The starting design is a nanobody that sits against the helices of a lysozyme inhibitor LprI N-terminal domain-containing protein from Limnohabitans. Every structure and binding verdict here comes from computation, with nothing measured.

Target: MKRCALAALTALSTTWLCAQSLVGEPEFIRLQREAVASQRAEVMAVYQEEAKACWQKFAVNACLSNARKTRRAALEPLRQQDLLLNAQERQWRTEQRDLRLQGKQTGQPNPP

Starting nanobody: EVQLVESGGGLVQAGGSLRLSCVASGITISGNAMAWYRQPPGNERDWVATISGTMLFYADSVKGRFTVSRDNAKNTLYLQMNSLEPEDTATYYCWDRDRDIWGQGTLVTVSS

Here is the predicted structure of the unmutated complex.
């Protein structure tokens, strides 16, 4: 069920379709959010090391500006993935509400 | 008038401790990236420590012995220096990166 790996730079349509089929939607969304959070923490740790190195340099401000640019570029795909997960969560909630309303109509007998 | 004034330097024996202060006037240092640098006699200025937001960075030579902190109410940057070594002998400067302002320095001499 969790054999579909989440990768930020791989074929996104294949990975999210597979995960939707194999696990429940709330568990899939939770796992993907945890993976994004882990990747975000890694990007921030790399930035901290780059920023630390900048303080030893003559051109501290230029070095920090480049480190922030690198961080921003690394965070952008993670932001895009969060947006996709938000949309998936909204779609799932709408589907559950529609199923509940449909079941209410179909589960009640027609009055004579 | 905008200025930074360092104090707290002096003569101390190896293994001792000192706390340096950098008092800002004419500006508020809360939220600014602030750093300590030091210039050993006859050598170039070296980076020591930085406080930037919630991030603290330390040069490898002082990590574990020095602590940078800030008291926003007193508009003062601190450097707590413990386990001092003769190699720590230098004039210590504070720097406000956001304003590009340096203090005049305070001399620390660590004797064997």
């Amino acid at each position: 069920m969790k054999r579909c790996a989440l990768a930020a730079l791989t074929a996104l349509s294949t990975t999210w379709l597979c995960a939707q089929s194999l696990v429940g939607e709330p568990e899939f969304i939770r796992l993907q959010r945890e993976a994004v959070a882990s990747q975000r923490a890694e990007v921030m740790a790399v930035y901290q090391e780059e920023a630390k190195a900048c303080w030893q340099k003559f051109a501290v401000n230029a070095c920090l500006s480049n480190a922030r640019k690198t961080r921003r570029a690394a965070l952008e795909p993670l932001r895009q993935q969060d947006l996709l997960l938000n949309a998936q969560e909204r779609q799932w909630r709408t589907e559950q509400r529609d199923l509940r309303l449909q079941g209410k109509q179909t589960g009640q007998p027609n009055p004579p | 008038e905008v200025q930074l004034v360092e104090s707290g330097g002096g003569l101390v024996q190896a293994g001792g401790s000192l706390r340096l202060s950098c008092v800002a006037s004419g500006i508020t240092i809360s939220g600014n990236a602030m750093a300590w640098y030091r210039q050993p006699p006859g050598n170039e200025r070296d980076w020591v420590a930085t406080i930037s937001g919630t991030m603290l960075f330390y040069a490898d030579s002082v990590k574990g012995r020095f602590t940078v902190s800030r008291d926003n109410a007193k508009n003062t940057l601190y450097l707590q220096m413990n386990s001092l070594e003769p190699e720590d002998t230098a004039t210590y400067y504070c720097w406000d990166r956001d304003r590009d302002i340096w203090g005049q320095g305070t001399l620390v001499t660590v004797s064997s």

Residues are numbered sequentially along each chain, not by an antibody scheme. The binder surrounds target W55 with A33 and A35 from CDR1, framework W47, T50 from CDR2, and W95 and R97 from CDR3, while its Y37 hydrogen-bonds to that tryptophan's backbone. Binder M55 and F57 cover the stretch from target Y47 to K52, and binder D60 forms a salt bridge with K52. Two positive binder residues sit near like charges: K63 by target K52, and R97 by target R68.

## Candidate 1: all three loops

Q: What does A33P+L56K+D98N do? Binder A33 rests on target W55, while the other two make no steady contact.

A: It is predicted to diminish binding, and no reliable pose emerges. Proline may distort CDR1, but the three swaps cannot be separated.

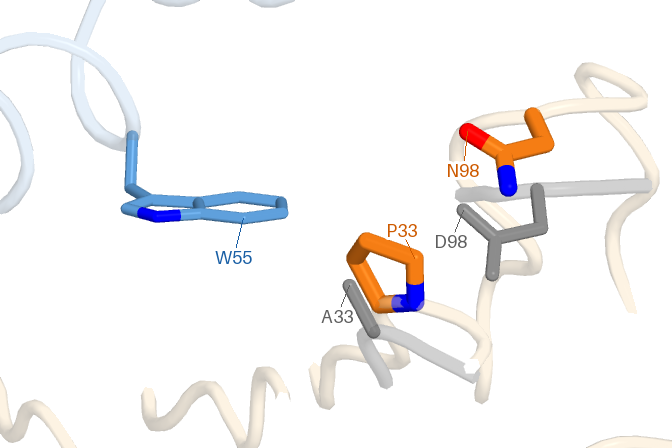
A33P and D98N with target W55, showing old side chains in gray, new ones in orange and target residues in blue. In every panel, a dashed line is a polar contact in that particular model; the text counts only contacts that most of the models share.

## Candidate 2: CDR2 and position 97

Q: How about M55E+F57S+Y58A+R97I? In order, the old residues touch target Y47; Q48, A51 and K52; K52 faintly; and W55, N61 and L64, with a hydrogen bond to N61.

A: Predicted binding falls sharply, leaving no dependable pose. Giving up so much nonpolar surface in CDR2 is a plausible cause.

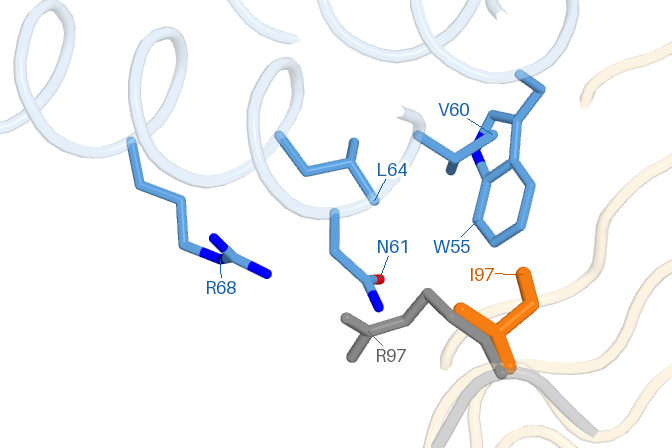
R97I laid onto the earlier pose, with target W55, N61, L64 and R68.

## Candidate 3: position 52

Q: Binder S52 has no steady partner. What happens with S52E?

A: This swap is predicted to diminish binding. The model cannot place the binder with confidence, so contacts offer no explanation.

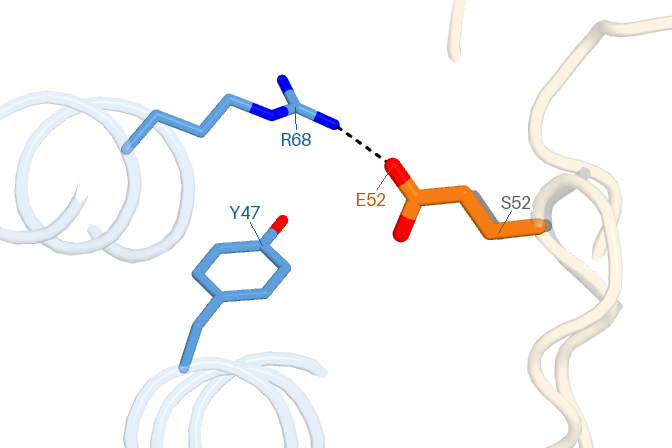
S52E with target Y47 and R68.

## Candidate 4: positions 50, 57 and 97

Q: What about T50L+F57Y+R97S? Binder T50 touches target W55, F57 covers Q48, A51 and K52, and R97 reaches W55, N61 and L64.

A: The trio is predicted to diminish binding greatly, with no trustworthy pose. Leucine may crowd target W55, while serine lacks arginine's reach.

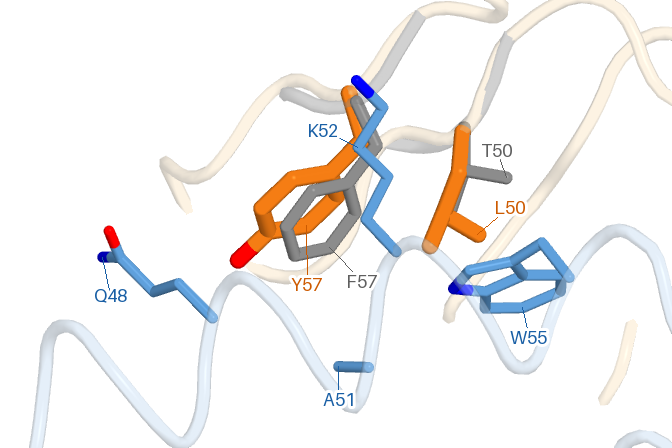
F57Y and T50L laid onto the earlier pose, with target Q48, A51, K52 and W55.

## Candidate 5: serine at 50

Q: Binder T50 lies against target W55. Does removing a methyl group with T50S matter?

A: It is predicted to boost binding, and the working design now carries S50. Serine still touches target W55, binder F57 now reaches it too, and the backbone of binder L56 hydrogen-bonds to target Q48. Binder K63 also loses its close approach to target K52. The smaller side chain probably lets the tryptophan settle in better.

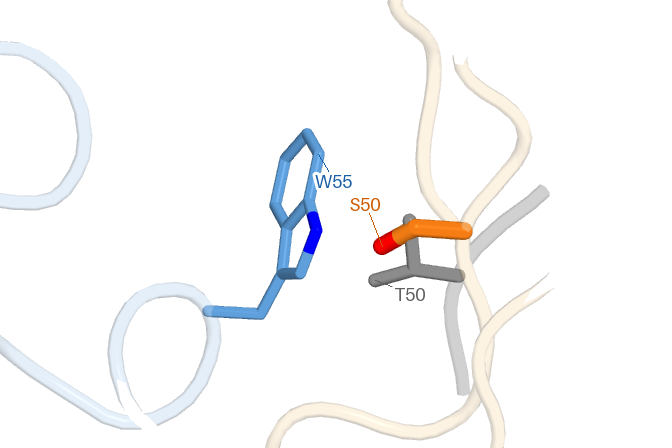
T50S with target W55.

## Candidate 6: positions 35, 52 and 57

Q: How does A35V+S52E+F57L fare? Binder A35 touches target W55, S52 has no regular contact, and F57 spans Q48, A51, K52 and W55.

A: Compared with the working design, predicted binding drops steeply. No reliable pose shows which swap is responsible.

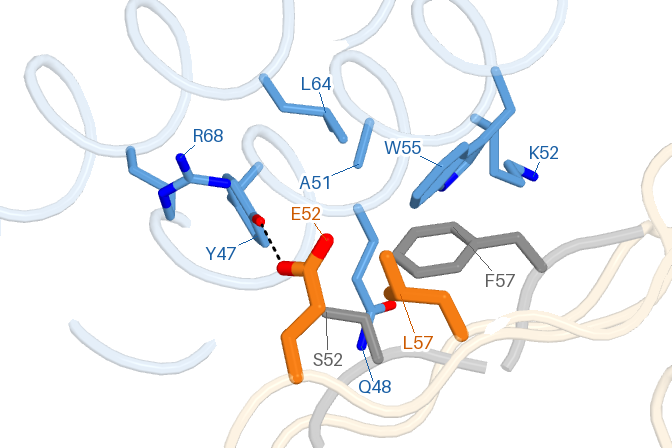
F57L and S52E with target Y47, Q48, A51, K52, W55 and R68.

## Candidate 7: around the tryptophan

Q: Binder A35, S50 and F57 all meet target W55, and Y58 grazes target K52. What follows from A35L+S50N+F57L+Y58G?

A: Binding is predicted to diminish greatly, and the placement is uncertain. Two larger side chains may squeeze the tryptophan, and glycine could loosen CDR2.

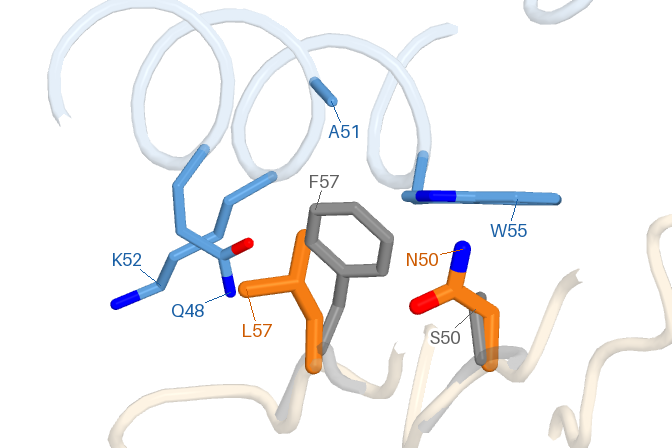
F57L and S50N laid onto the earlier pose, with target Q48, A51, K52 and W55.

## Candidate 8: positions 50, 55, 58 and 97

Q: And S50L+M55Q+Y58S+R97L? Binder S50 meets target W55, M55 covers Y47 and Q48, Y58 brushes K52, and R97 hydrogen-bonds to N61 beside W55 and L64.

A: A large predicted loss results, without a credible pose. Leucine's bulk at 50 is one suspect, and the removal of arginine's hydrogen-bonding group is another.

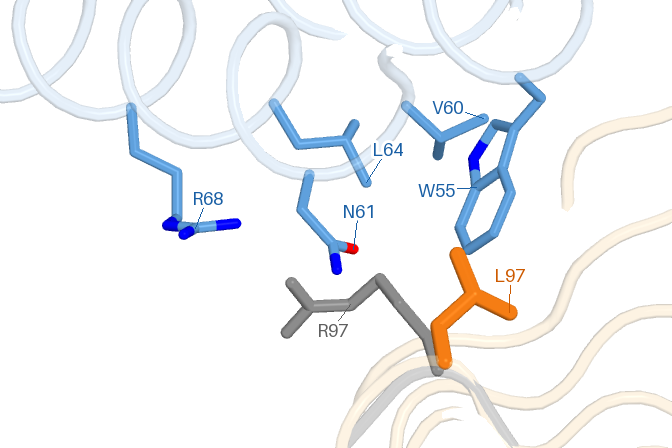
R97L laid onto the earlier pose, with target W55, N61, L64 and R68.

## Candidate 9: position 52 alongside S50

Q: Binder S52 still has no steady partner. What does S52E do now that S50 is present?

A: Predicted binding stays about level, so the swap is not kept. E52 packs against and hydrogen-bonds to target Y47 and forms a salt bridge with R68. However, binder Y37 and L56 lose their hydrogen bonds, and K63 again approaches target K52. These gains and losses may cancel.

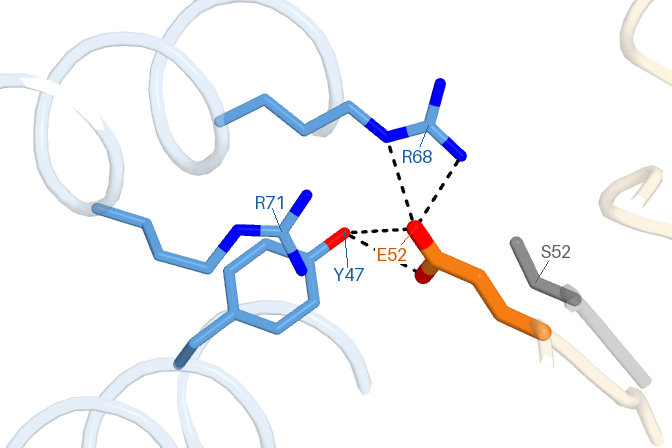
S52E with target Y47, R68 and R71.

## Candidate 10: positions 35, 55 and 97

Q: What comes of A35V+M55I+R97Y? Binder A35 touches target W55, M55 covers Y47 and Q48, and R97 lies along W55, N61 and L64.

A: The set is predicted to diminish binding severely. With no dependable pose, the cause remains open.

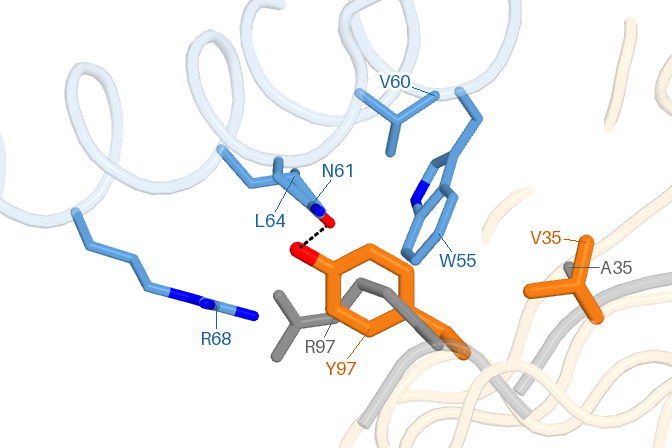
R97Y and A35V with target W55, N61, L64 and R68.

## Candidate 11: leucine at 50

Q: Binder S50 rests on target W55. What does S50L do alone?

A: Predicted binding plunges, and no convincing pose remains. This swap is enough by itself, suggesting too little room for leucine beside the tryptophan.

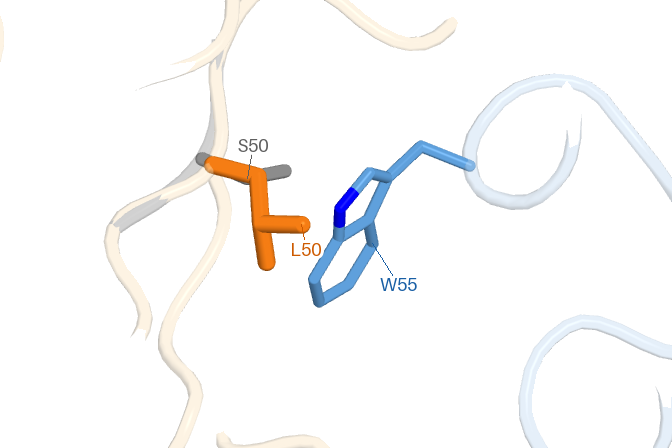
S50L laid onto the earlier pose, with target W55.

## Candidate 12: positions 52, 57 and 97

Q: What about S52E+F57L+R97Y? Binder S52 lacks a steady partner, F57 spans target Q48, A51, K52 and W55, and R97 touches W55, N61 and L64 near R68.

A: Together they are predicted to boost binding, and all three join the working design. E52 hydrogen-bonds to target Y47 and forms salt bridges with R68 and R71. L57 keeps the contacts with Q48, A51 and K52. Y97 packs against target W55, N61, L64 and R68 and hydrogen-bonds to the N61 backbone.

Binder S50 also gains a hydrogen bond to target W55, and D98 a salt bridge with R68. Replacing a nearby positive charge with acidic partners probably suits these target arginines, though no single swap can take the credit.

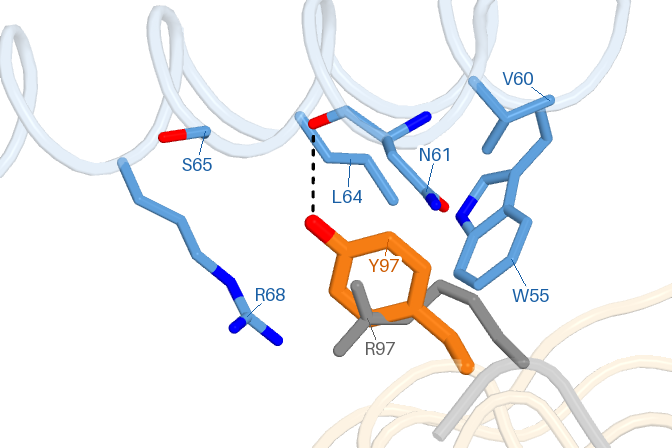
R97Y with target W55, N61, L64 and R68.

## Candidate 13: four contact positions

Q: How does S50F+E52V+L57A+Y97F fare? The old residues hydrogen-bond to target W55, pair with R68 and R71, cover Q48, A51 and K52, and hydrogen-bond to N61, respectively.

A: They are predicted to diminish binding sharply, with no reliable pose. Losing three polar groups while forcing a ring into position 50 probably costs too much.

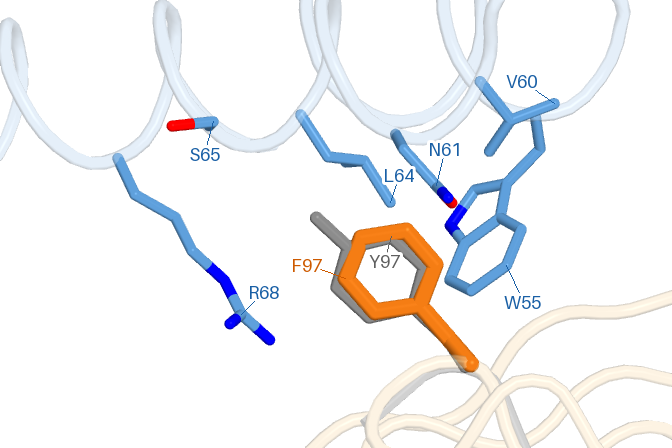
Y97F laid onto the earlier pose, with target W55, N61, L64 and R68.

## Candidate 14: arginine at 50

Q: Binder S50 touches and hydrogen-bonds to target W55. What happens with S50R?

A: The predicted loss is large, and the binder finds no convincing position. Arginine can donate hydrogen bonds, but is probably too long and charged for this tight spot.

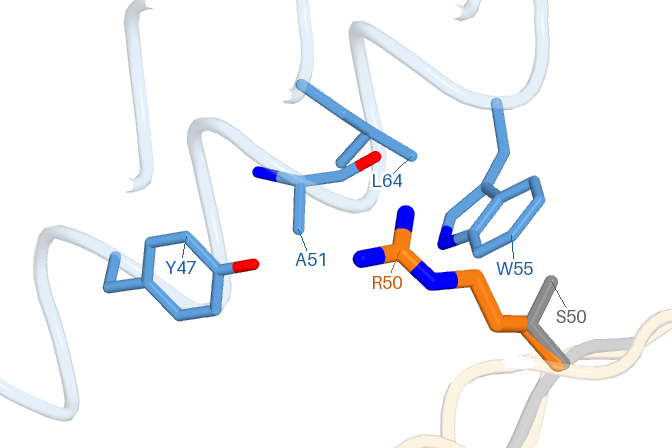
S50R laid onto the earlier pose, with target Y47, A51, W55 and L64.

## Candidate 15: positions 50, 57, 58 and 97

Q: What does S50V+L57S+Y58F+Y97V do? Binder S50 hydrogen-bonds to target W55, L57 covers Q48, A51 and K52, Y58 grazes K52, and Y97 extends from W55 to R68.

A: It is predicted to diminish binding. V50 and V97 touch only target W55, S57 makes glancing contacts, and F58 still grazes K52. Binder A33, A35 and W95 also pull away from the tryptophan, so thinner packing and lost hydrogen bonds are likely causes.

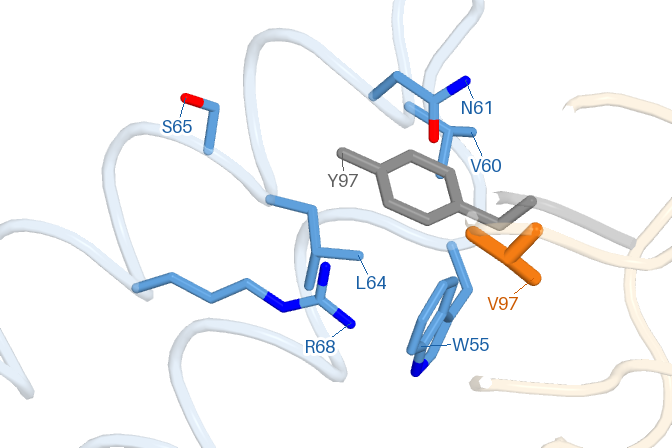
Y97V with target W55, N61, L64 and R68.

## Candidate 16: CDR1 and position 55

Q: How about N32D+M34L+A35V+M55I? Binder N32 has no steady contact, M34 brushes target W55, A35 rests on it, and M55 covers Y47 and Q48.

A: The combination is predicted to boost binding, and the working design takes all four. V35 and I55 keep their predecessors' partners, while D32 and L34 have none, so the contacts do not explain the gain. A35V and M55I both appeared in sets that lost ground, which suggests that context matters.

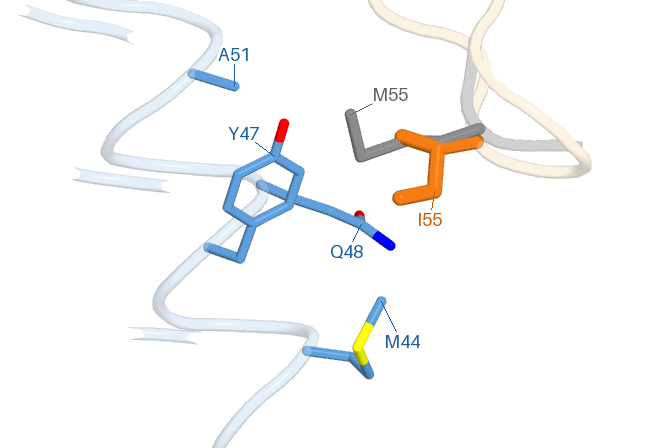
M55I with target M44, Y47, Q48 and A51.

## Candidate 17: moving charges

Q: What follows from S50D+Y97R+D98Y? Binder S50 hydrogen-bonds to target W55, Y97 touches W55, V60, N61, L64 and R68, and D98 pairs with R68.

A: Binding is predicted to diminish greatly, and the pose changes. D50 now pairs with target R40, R97 pairs with D82 while lying near R40, and Y98 rests on R33. The original site probably disfavors an acid against its tryptophan and a positive charge beside R68.

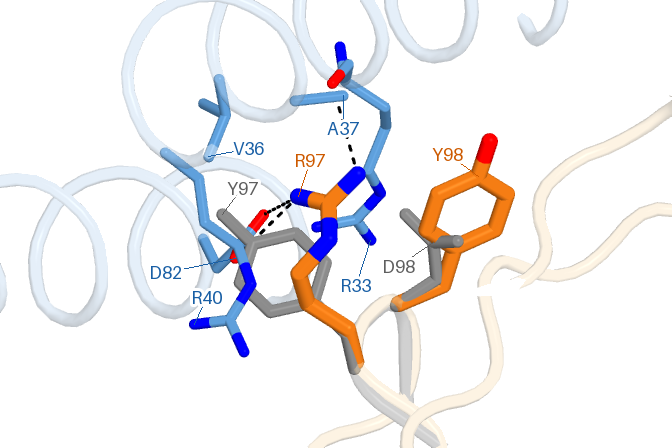
Y97R and D98Y, with the old binder laid onto the new pose, beside target R33, R40 and D82.

## Candidate 18: reshaping the packing

Q: What about V35L+I55F+L57Y+Y97L? Binder V35 meets target W55, I55 covers Y47 and Q48, L57 covers Q48, A51 and K52, and Y97 runs from W55 to R68.

A: Predicted binding declines steeply. L35 still meets target W55, but F55 keeps only Q48, Y57 shifts to K52 and W55, and L97 reaches just V60 and L64. Binder S50 loses its hydrogen bond, and A33 its tryptophan contact. The new shapes probably fit the helical surface less closely.

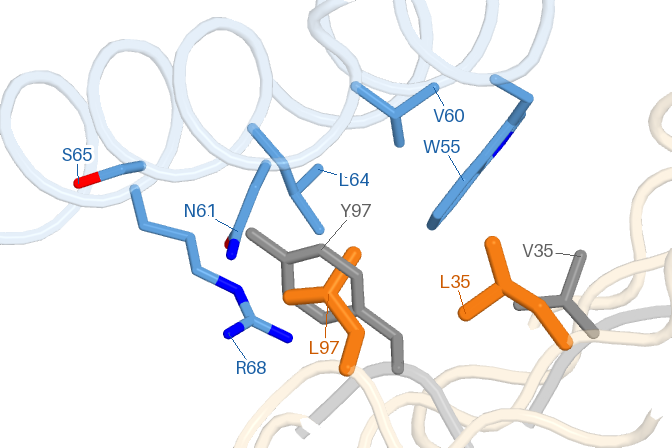
Y97L and V35L with target W55, V60, N61, L64 and R68.

## The design and its target

The best design is candidate 16, which carries N32D+M34L+A35V+T50S+S52E+M55I+F57L+R97Y. Together these swaps are predicted to boost binding greatly over the start, although the modelled interface is only moderately confident.

Final nanobody: EVQLVESGGGLVQAGGSLRLSCVASGITISGDALVWYRQPPGNERDWVASIEGTILLYADSVKGRFTVSRDNAKNTLYLQMNSLEPEDTATYYCWDYDRDIWGQGTLVTVSS

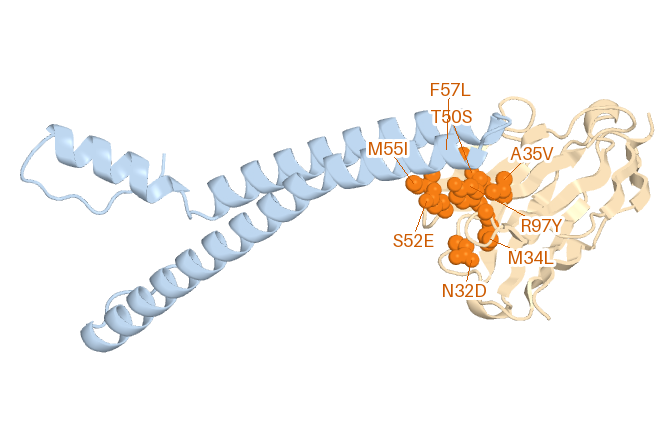
The final complex, with the target in pale blue, the binder in pale orange and side chains that differ from the start as orange spheres.

The predictions favor a snug pocket for target W55, lined by binder A33, V35, W47, S50, W95 and Y97, with Y37 hydrogen-bonding to the target backbone. Position 50 gives the clearest lesson. Small, polar serine is preferred to threonine, while leucine and arginine each cause a large predicted loss alone.

Around that pocket, they favor nonpolar side chains at binder 55 and 57, here isoleucine and leucine, to cover target Y47, Q48, A51 and K52. Tyrosine at 97 offers both broad packing and a hydrogen bond to the target N61 backbone. Acids complement the positive rim: binder E52 meets target R68 and R71, D98 meets R68, and D60 meets K52. The swaps among these arrived in groups, and E52 gives no predicted gain alone, so the support is for the combination.

Above all, the predictions argue against bulk or charge at binder position 50. More tentatively, they disfavor very small side chains at 57, losing the ring at 97, and placing positive charge near target R68.